# Designing a nanobody against a bacterial Ser/Thr protein kinase

How does a binder grip a surface where charged side chains sit among hydrophobic ones and exposed backbone? Covering the nonpolar parts is favorable, but any polar group that loses its water needs a new partner. This site on a bacterial serine/threonine protein kinase poses that problem across helices, loops and a strand.

The target, possibly one domain of the full protein: MDELQLQELIRKTNEELRPNLNLESVDPHNPVVINHYPTPWQKVGTGNYAAVFSHPEYEKVVVKIYAPGRDGFEEEKEVYERLGKHPAYSQCFYAENNCLILKRLKGITLYDSVNQGLKIPKQVIKDIDDALDYAREQGLFPHDVHGKNVMMWEGRGYVVDVSDFLKLESCSAWKNLKTAYYWLYRPILSPLNLKIPDLLLDGVRSSYRFSRSLLDFERK

The starting nanobody: QVQLVESGGGLVQTGGSLRLSCAASGRTFRRYVMGWFRQAPGKEREFVSSINGANGLEFYANSVKGRFTISRDNAKNTVYLQMNSLKAEDTAVYYCAARNASLVLLSEESRVDYWGQGTQVTVSS

The two are predicted to dock like this:
């Protein structure tokens, strides 16, 4: 992306997207609600604090906008400042006024890969594991690294949504996913070329989240 | 508190090369966007190049792409502009510039926080 393209995208964001965007955070434990956004902008995704958009003239980047009244922008900006340029992470080109412009990553999440029966090479798991070690070397604390926050593309692994990498809380999501990969996926699911239906994946996730909710409640 | 001091300007023939240096003093240099502007006689000051300390992104004005290369040495708190294949149109006073923010654009002159004193570059035919 050259300077003129980035400058024009910033202008379009401030003059087209943000004035015509209706973004609401009703519950901090659920994704933000996008009530309205202008054409030709496209919704890429939502998280608990922010929504992600793309513009068809700027296909190699995404624009992430934090909901009004939500913290996390300065923290995510700091995370990208520490990560710098690394092949397994996105790159932040611009971060100002609760808006980040990030390199668009290609690929499919590991969640969707298992759901669709796509093969997940060992190299993908190694790339993600090495990426988390790299983040620790930069003084970060990898957090909330689960199947929807990791991707693969052309046999390589990527980590998306690094917004929580400054949280000091321990998190076992990646350890649990690696265990499932080596003890269940590799020996059983992959050789049989099985697709994991959404109902089974949602059921496992619901049981895990319920157990975690009980632990968090008892610790309070 | 940030002071920017340029050096490396001078007289050079068309097709020649010069390297400008900008030494920065003060706080964390790594977190600044730094770069170069230039002002030719009778013209407005224009953006030349920038480098982001946080992500290493380099931007260039179209008039200098492929001929100029910006770089930084965080250990020396110094930004360099390597100018190759110089043309008469490159004759100007070159100013080091910085924004006291990372991951932002430098190209808008009104947003620049710190300026150097300038160094003259003259390209003769």
């Amino acid at each position: 992306m050259d300077e003129l393209q980035l400058q024009e995208l910033i202008r379009k964001t401030n003059e087209e997207l943000r004035p015509n965007l209706n973004l609401e955070s009703v519950d901090p434990h659920n994704p933000v609600v996008i009530n309205h956004y202008p054409t030709p902008w496209q919704k890429v995704g939502t998280g608990n604090y922010a929504a992600v958009f793309s513009h068809p003239e700027y296909e190699k980047v995404v624009v992430k906008i934090y909901a009004p009244g939500r913290d996390g922008f300065e923290e995510e900006k700091e995370v990208y400042e520490r990560l710098g340029k690394h092949p397994a992470y996105s790159q932040c080109f611009y971060a100002e006024n609760n808006c980040l412009i990030l390199k668009r990553l290609k690929g499919i999440t590991l969640y969707d890969s298992v759901n669709q029966g796509l093969k997940i090479p060992k190299q993908v798991i190694k790339d993600i594991d090495d990426a988390l070690d790299y983040a620790r070397e930069q003084g970060l604390f990898p957090h909330d690294v689960h199947g929807k926050n990791v991707m693969m593309w052309e046999g390589r692994g990527y980590v998306v949504d690094v917004s929580d990498f400054l949280k000091l809380e321990s998190c076992s999501a990646w350890k649990n996913l690696k265990t499932a990969y080596y003890w269940l996926y590799r020996p059983i699911l992959s050789p049989l070329n099985l697709k994991i239906p959404d109902l089974l994946l949602d059921g496992v996730r619901s049981s895990y989240r319920f157990s975690r909710s009980l632990l968090d409640f008892e610790r309070k | 508190q940030v002071q920017l001091v340029e050096s490396g300007g001078g007289l050079v023939q068309t097709g020649g090369s010069l390297r400008l240096s900008c030494a920065a003093s003060g706080r964390t240099f790594r977190r600044y966007v730094m770069g170069w502007f230039r002002q030719a006689p009778g013209k407005e000051r224009e953006f030349v190049s920038s480098i982001n300390g946080a992500n290493g992104l380099e931007f260039y004005a179209n008039s200098v792409k492929g001929r100029f290369t910006i770089s930084r040495d965080n250990a020396k708190n110094t930004v360099y502009l390597q100018m190759n294949s110089l043309k008469a149109e490159d004759t100007a006073v070159y100013y080091c510039a910085a924004r006291n923010a990372s991951l932002v654009l430098l190209s808008e002159e009104s947003r620049v926080d710190y300026w150097g004193q300038g160094t003259q570059v003259t390209v003769s035919s």

Numbering is sequential along each chain and follows no antibody scheme. All structures and outcomes here are computed, with each change judged from a predicted interface and nothing measured.

At the start, the binder's CDR2 and CDR3 meet the target strand F93 to E96, the helix bearing E81, and the N-terminal helix around E3 and L6. Each trial alters the reference, meaning the best design so far, and is compared with it.

## N55L

What happens when leucine replaces this CDR2 asparagine?

Predicted binding is reduced, and the starting design remains the reference. Binder N55 hydrogen bonds to the backbone of target C92 and, through its own backbone, to target Q91. Leucine loses these bonds and rests against target G84, while binder R31 stops packing against target E81. The likely cost is the trade of a polar amide for a side chain that cannot hydrogen bond.

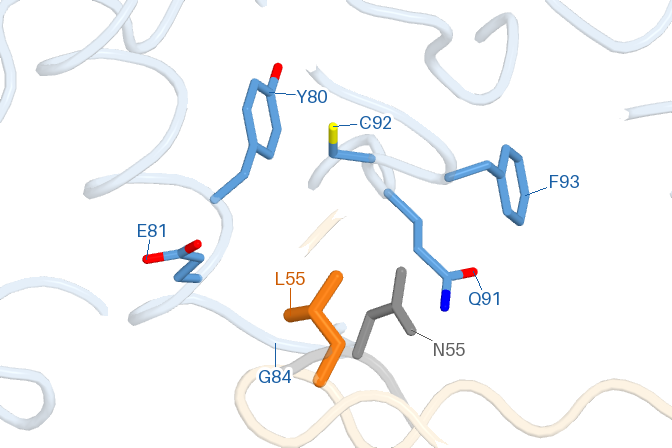
N55L near target G84, Q91 and C92, with the old side chain gray, the new one orange and target residues blue. The close-ups each come from a single predicted structure, whose polar contacts are dashed; a bond that most other predictions lack is treated as absent in the text.

## A101S/S102D

How do a new hydroxyl and a new carboxylate fare in CDR3?

They improve predicted binding, and this design becomes the reference. Binder A101 has no stable contact, whereas S101 hydrogen bonds to target K77. D102 gives up the serine's hydrogen bond to target E81 and sits close to that like charge, but its backbone also bonds to K77. Engaging the lysine seems to outweigh both the repulsion and some losses elsewhere, including the bond from binder N55 to target Q91. Neither replacement can be credited alone.

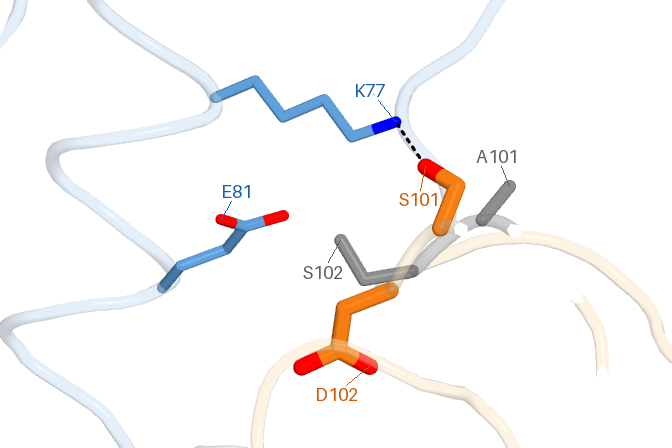
A101S/S102D beside target K77 and E81.

## N55T/D102H/L105Y

What comes of threonine in CDR2 with histidine and tyrosine in CDR3?

Predicted binding is greatly reduced, so the reference stays. In the reference, binder N55 bonds to the backbone of target C92, D102 bonds to target K77, and L105 lies against L6, Q7 and I10 of the target's N-terminal helix. The variant cannot be placed reliably, so its contacts are unknown. Disturbing these separate footholds together may be too much.

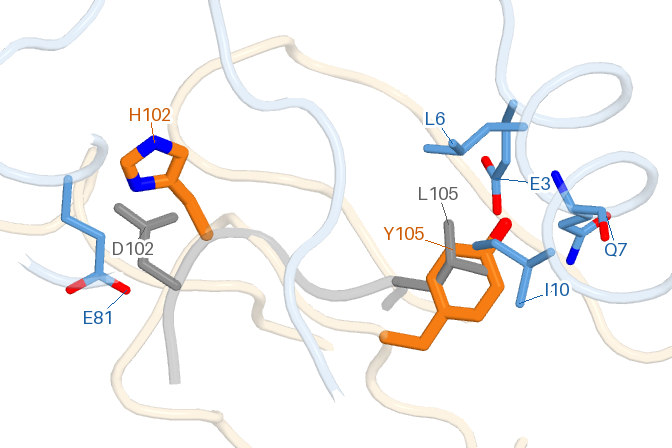
D102H and L105Y with target L6, Q7, I10 and E81.

## R31K/Y32I/L103F

What if two CDR1 replacements accompany a phenylalanine in CDR3?

Predicted binding is improved, and all three are carried forward. Binder L103 touches target E81, C92 and A95 and forms a backbone-to-backbone hydrogen bond with A95. F103 keeps all this and also reaches target K77, Y80 and Y94, suggesting that the ring better fills the space between helix and strand.

Binder K31 loses the arginine's salt bridges to target E78 and E81, but also its closeness to the positive target R82. Position 32 makes no lasting contact either way, and binder D102 eases away from target E81. The ring is a plausible source of the gain, though this trial does not isolate it.

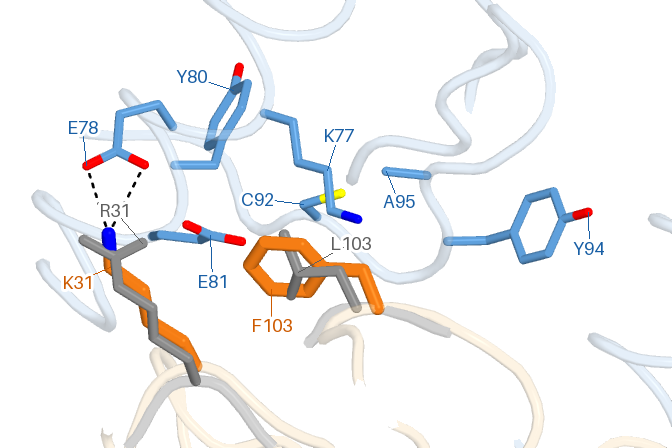
R31K and L103F among target K77, E78, Y80, E81 and Y94.

## D102S/F103L/V104I

How does CDR3 respond to its original serine and leucine, with an isoleucine next door?

The result is a large reduction in predicted binding, and the reference is kept. Binder S102 regains its hydrogen bond to target E81, and I104 lies against target E96 as valine does. L103 retains the backbone bond to target A95 but loses K77, Y80 and Y94. That lost packing is the most visible cost, although the other replacements may contribute.

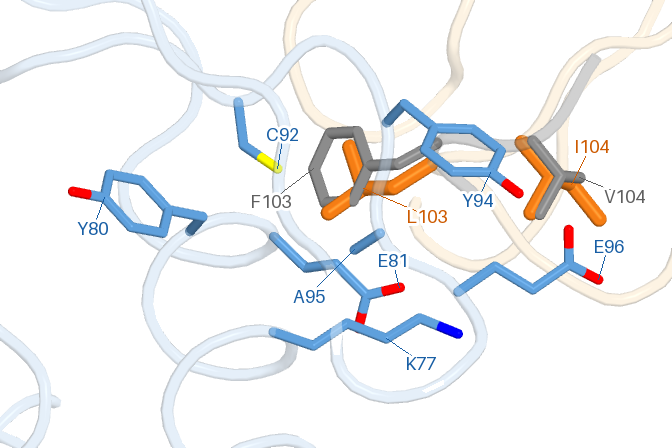
F103L and V104I with target K77, Y80, Y94 and E96.

## F103V/L105W

What follows from shrinking one CDR3 hydrophobic residue and enlarging another?

Predicted binding is sharply reduced, and neither replacement is kept. No dependable bound arrangement emerges. Valine is probably too short to span target Y80 and Y94 as binder F103 does, and tryptophan may crowd the target helix where binder L105 sits.

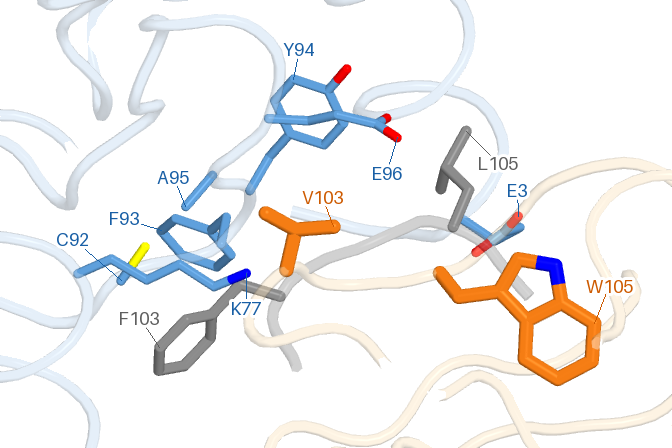
F103V/L105W laid onto the earlier design's pose, near target E3, K77 and C92 to E96.

## N52Y/F59N/F103L

What if CDR2 gains one ring and loses another while CDR3 takes leucine at 103?

This greatly reduces predicted binding, leaving the reference in place. In the reference, binder N52 only grazes target C92 and F93, F59 covers target E3 and L6, and F103 lies between helix and strand. The variant's placement is too uncertain to read new contacts. Removing both of those phenylalanines plausibly costs more than a tyrosine at 52 can return.

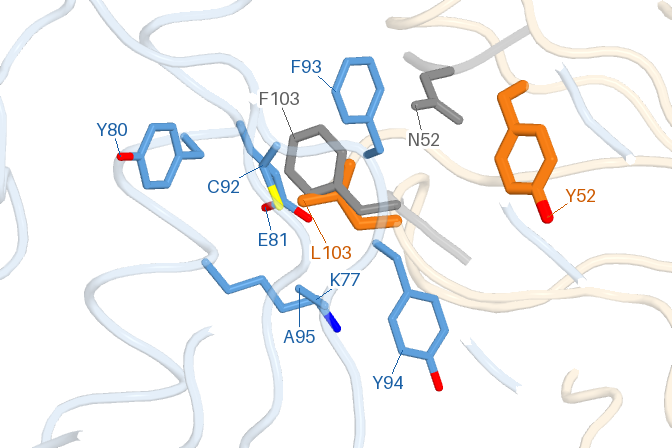
N52Y and F103L near target Y80, C92, F93 and Y94.

## L57I

Does moving a side-chain branch in CDR2 matter?

It improves predicted binding, and I57 joins the reference. Both leucine and isoleucine rest against target Q91 and F93, so the contacts do not explain the gain. Branching nearer the backbone might steady the loop or refine the fit.

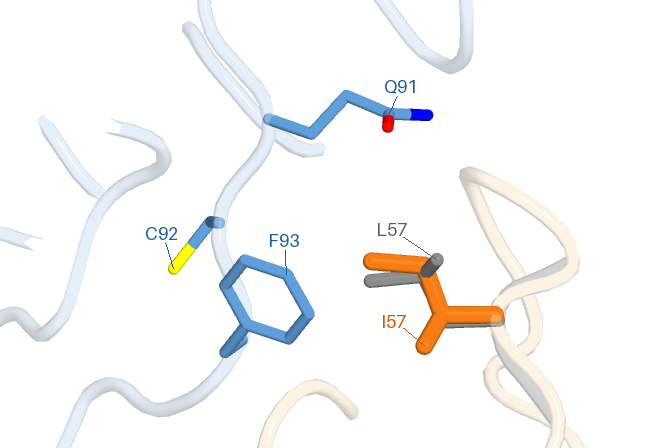
L57I against target Q91, C92 and F93.

## N55M

How does a flexible methionine do at this CDR2 position?

Predicted binding is much reduced, so N55 stays. Methionine touches target Y80, G84, Q91 and C92, a broader patch than asparagine covers, but loses the hydrogen bond to the C92 backbone. Binder I57 also loses contact with target Q91, and framework K65 loses its salt bridge to target D2. Together with N55L, this suggests that a well-placed amide is worth more here than added nonpolar contact.

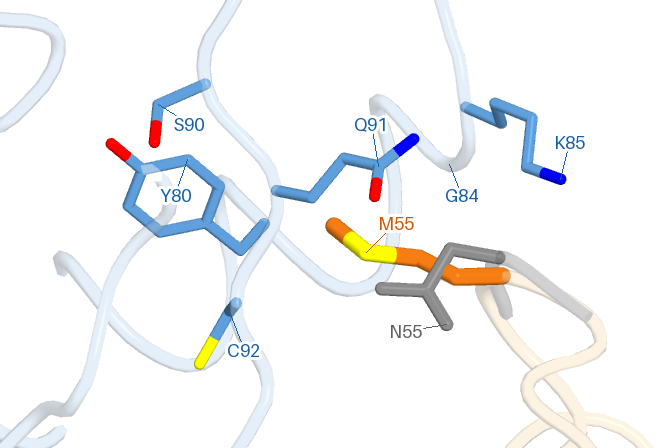
N55M among target Y80, G84, Q91 and C92.

## S107Y/R111K

What do tyrosine and lysine bring to the later part of CDR3?

They reduce predicted binding and are dropped. Binder S107 hydrogen bonds to target E3, whereas tyrosine leans on target Q7 instead. Binder R111 forms a salt bridge with target E96, while the shorter lysine finds no steady partner despite having the same charge. Either lost polar link could account for the result.

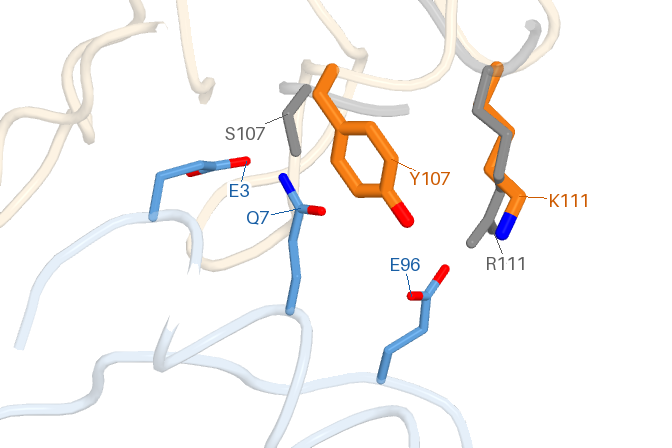
S107Y/R111K with target E3, Q7 and E96.

## I57R

What does a positive charge do at this CDR2 position?

Predicted binding is strongly reduced, and the reference keeps I57. Isoleucine sits against target Q91 and F93, but the arginine variant has no trustworthy docked position. Since leucine and isoleucine are both accommodated, the spot appears to prefer a compact nonpolar group to a long charged one.

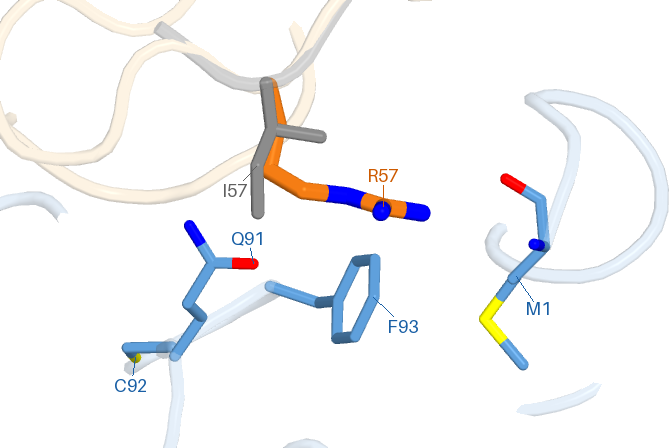
I57R laid onto the earlier design's pose, near target M1, Q91 and F93.

## I57L/S101T/F103Y

How do three conservative replacements across CDR2 and CDR3 add up?

Together they greatly reduce predicted binding, and none is kept. Binder T101 preserves the hydrogen bond to target K77. Y103 keeps the ring's contacts and adds hydrogen bonds to the backbone of target Y80 and E81. However, L57 only brushes target M1, L6 and F93, binder N55 leaves target G84, and binder K65 loses target D2. The CDR2 side may loosen as the longer tyrosine is accommodated, but I57L also undoes an earlier gain, so the blame cannot be assigned.

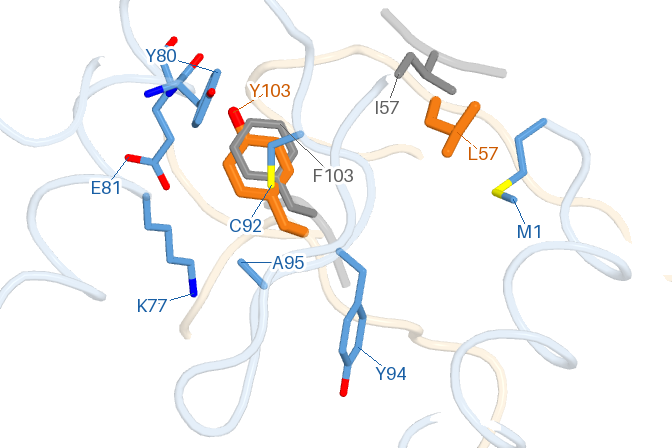
I57L and F103Y with target M1, Y80, E81 and Y94.

## F103S

What happens with a small polar residue at this CDR3 position?

A large reduction in predicted binding follows, and the reference stands. The modelled complex is too uncertain to give contacts. Serine presumably leaves empty the space that binder F103 fills among target K77, Y80, C92 and Y94.

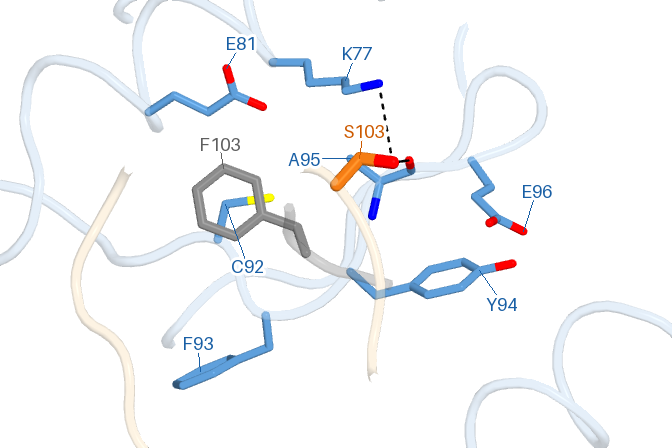
F103S near target K77, E81, C92 and Y94.

## N55Y/F103Y/L105F

How does the binder fare with new aromatic side chains in both CDR2 and CDR3?

Predicted binding is heavily reduced, with no change of reference. The variant settles into no credible position on the target. Tyrosine at 55 removes the amide that bonds to target C92, and the larger groups at 103 and 105 may crowd their target helices. The separate effects remain unknown.

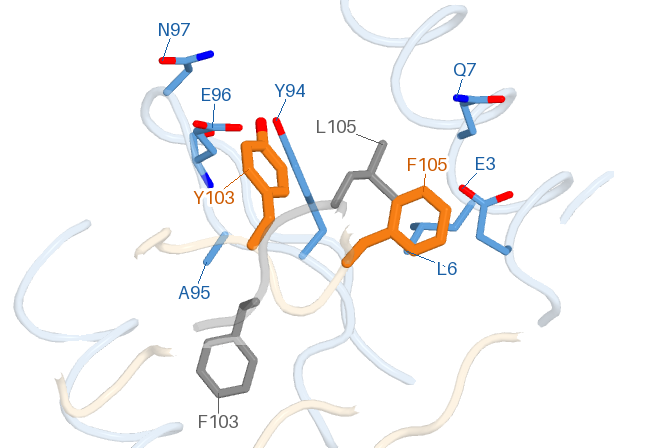
F103Y and L105F laid onto the earlier design's pose, near target L6, Q7, Y94 and A95.

## F103L

What does leucine at 103 do on its own?

It greatly reduces predicted binding, so F103 stays. Leucine keeps the backbone bond to target A95 and most of the ring's neighbors, but no longer reaches target Y80. Binder D102 regains its backbone bond to target K77 while coming close to the like charge of target E81. This trial isolates the value of phenylalanine, which probably lies in filling the space more completely.

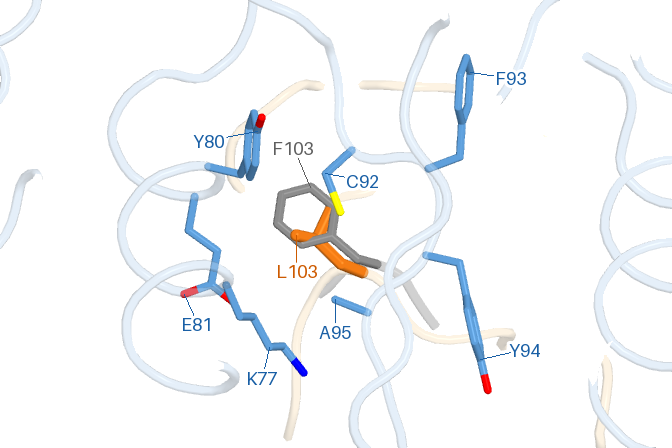
F103L among target K77, Y80, E81, Y94 and A95.

## I32Y/I57L/F103L

What if one position in each CDR returns to its starting residue?

Predicted binding is again much reduced, and the reference is retained. Binder position 32 has no steady contact as either residue. L57 keeps target F93 but loses Q91, L103 loses target K77 and Y80, and binder N55 slips from target G84. The outcome agrees with the single replacements at 57 and 103 and says little about 32.

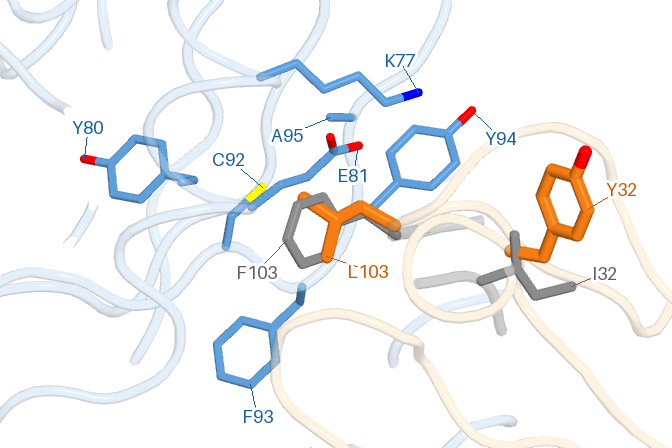
I32Y and F103L with target K77, Y80, E81 and Y94.

## The final design

The best design carries R31K/Y32I/L57I/A101S/S102D/L103F. Its predicted binding is greatly improved over the start, and its interface is modelled with confidence.

Its sequence: QVQLVESGGGLVQTGGSLRLSCAASGRTFRKIVMGWFRQAPGKEREFVSSINGANGIEFYANSVKGRFTISRDNAKNTVYLQMNSLKAEDTAVYYCAARNSDFVLLSEESRVDYWGQGTQVTVSS

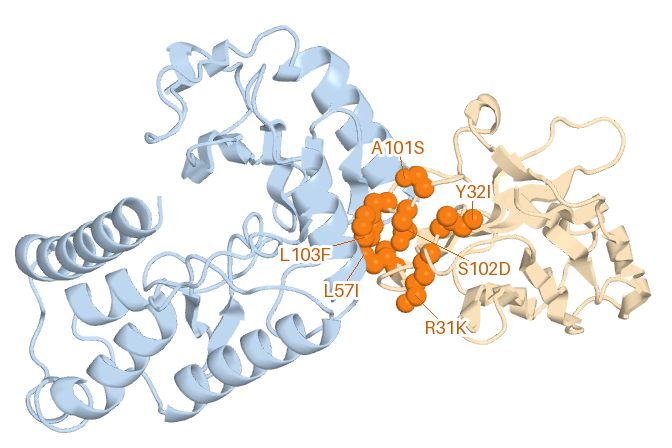
The whole final complex, with the target pale blue, the binder pale orange and side chains that differ from the start as orange spheres.

## What does this target want from a binder?

The predictions most clearly favor phenylalanine at binder position 103, with its ring between the target's K77 to E81 helix and Y94 strand and its backbone bonded to A95. In CDR2 they favor asparagine at 55, bonded to the target C92 backbone, and isoleucine at 57, against target Q91 and F93. Single replacements support each of these choices.

Other preferences rest on combined replacements and are less certain. Binder F59 and L105 give the target's N-terminal helix nonpolar cover, while S101, S107 and R111 supply polar partners for target K77, E3 and E96 respectively. The modelled salt bridges from binder K65 to target D2 and from binder R99 to target E96 are never tested directly. CDR1 makes little contact in the final design.

The predictions disfavor a smaller side chain at 103, a nonpolar one at 55 and arginine at 57. Every variant with an aromatic residue at 105 or tyrosine at 103 also fares poorly, though always alongside other changes. Above all, they caution against gaining contact in one place at the expense of an established hydrogen bond or a close fit elsewhere.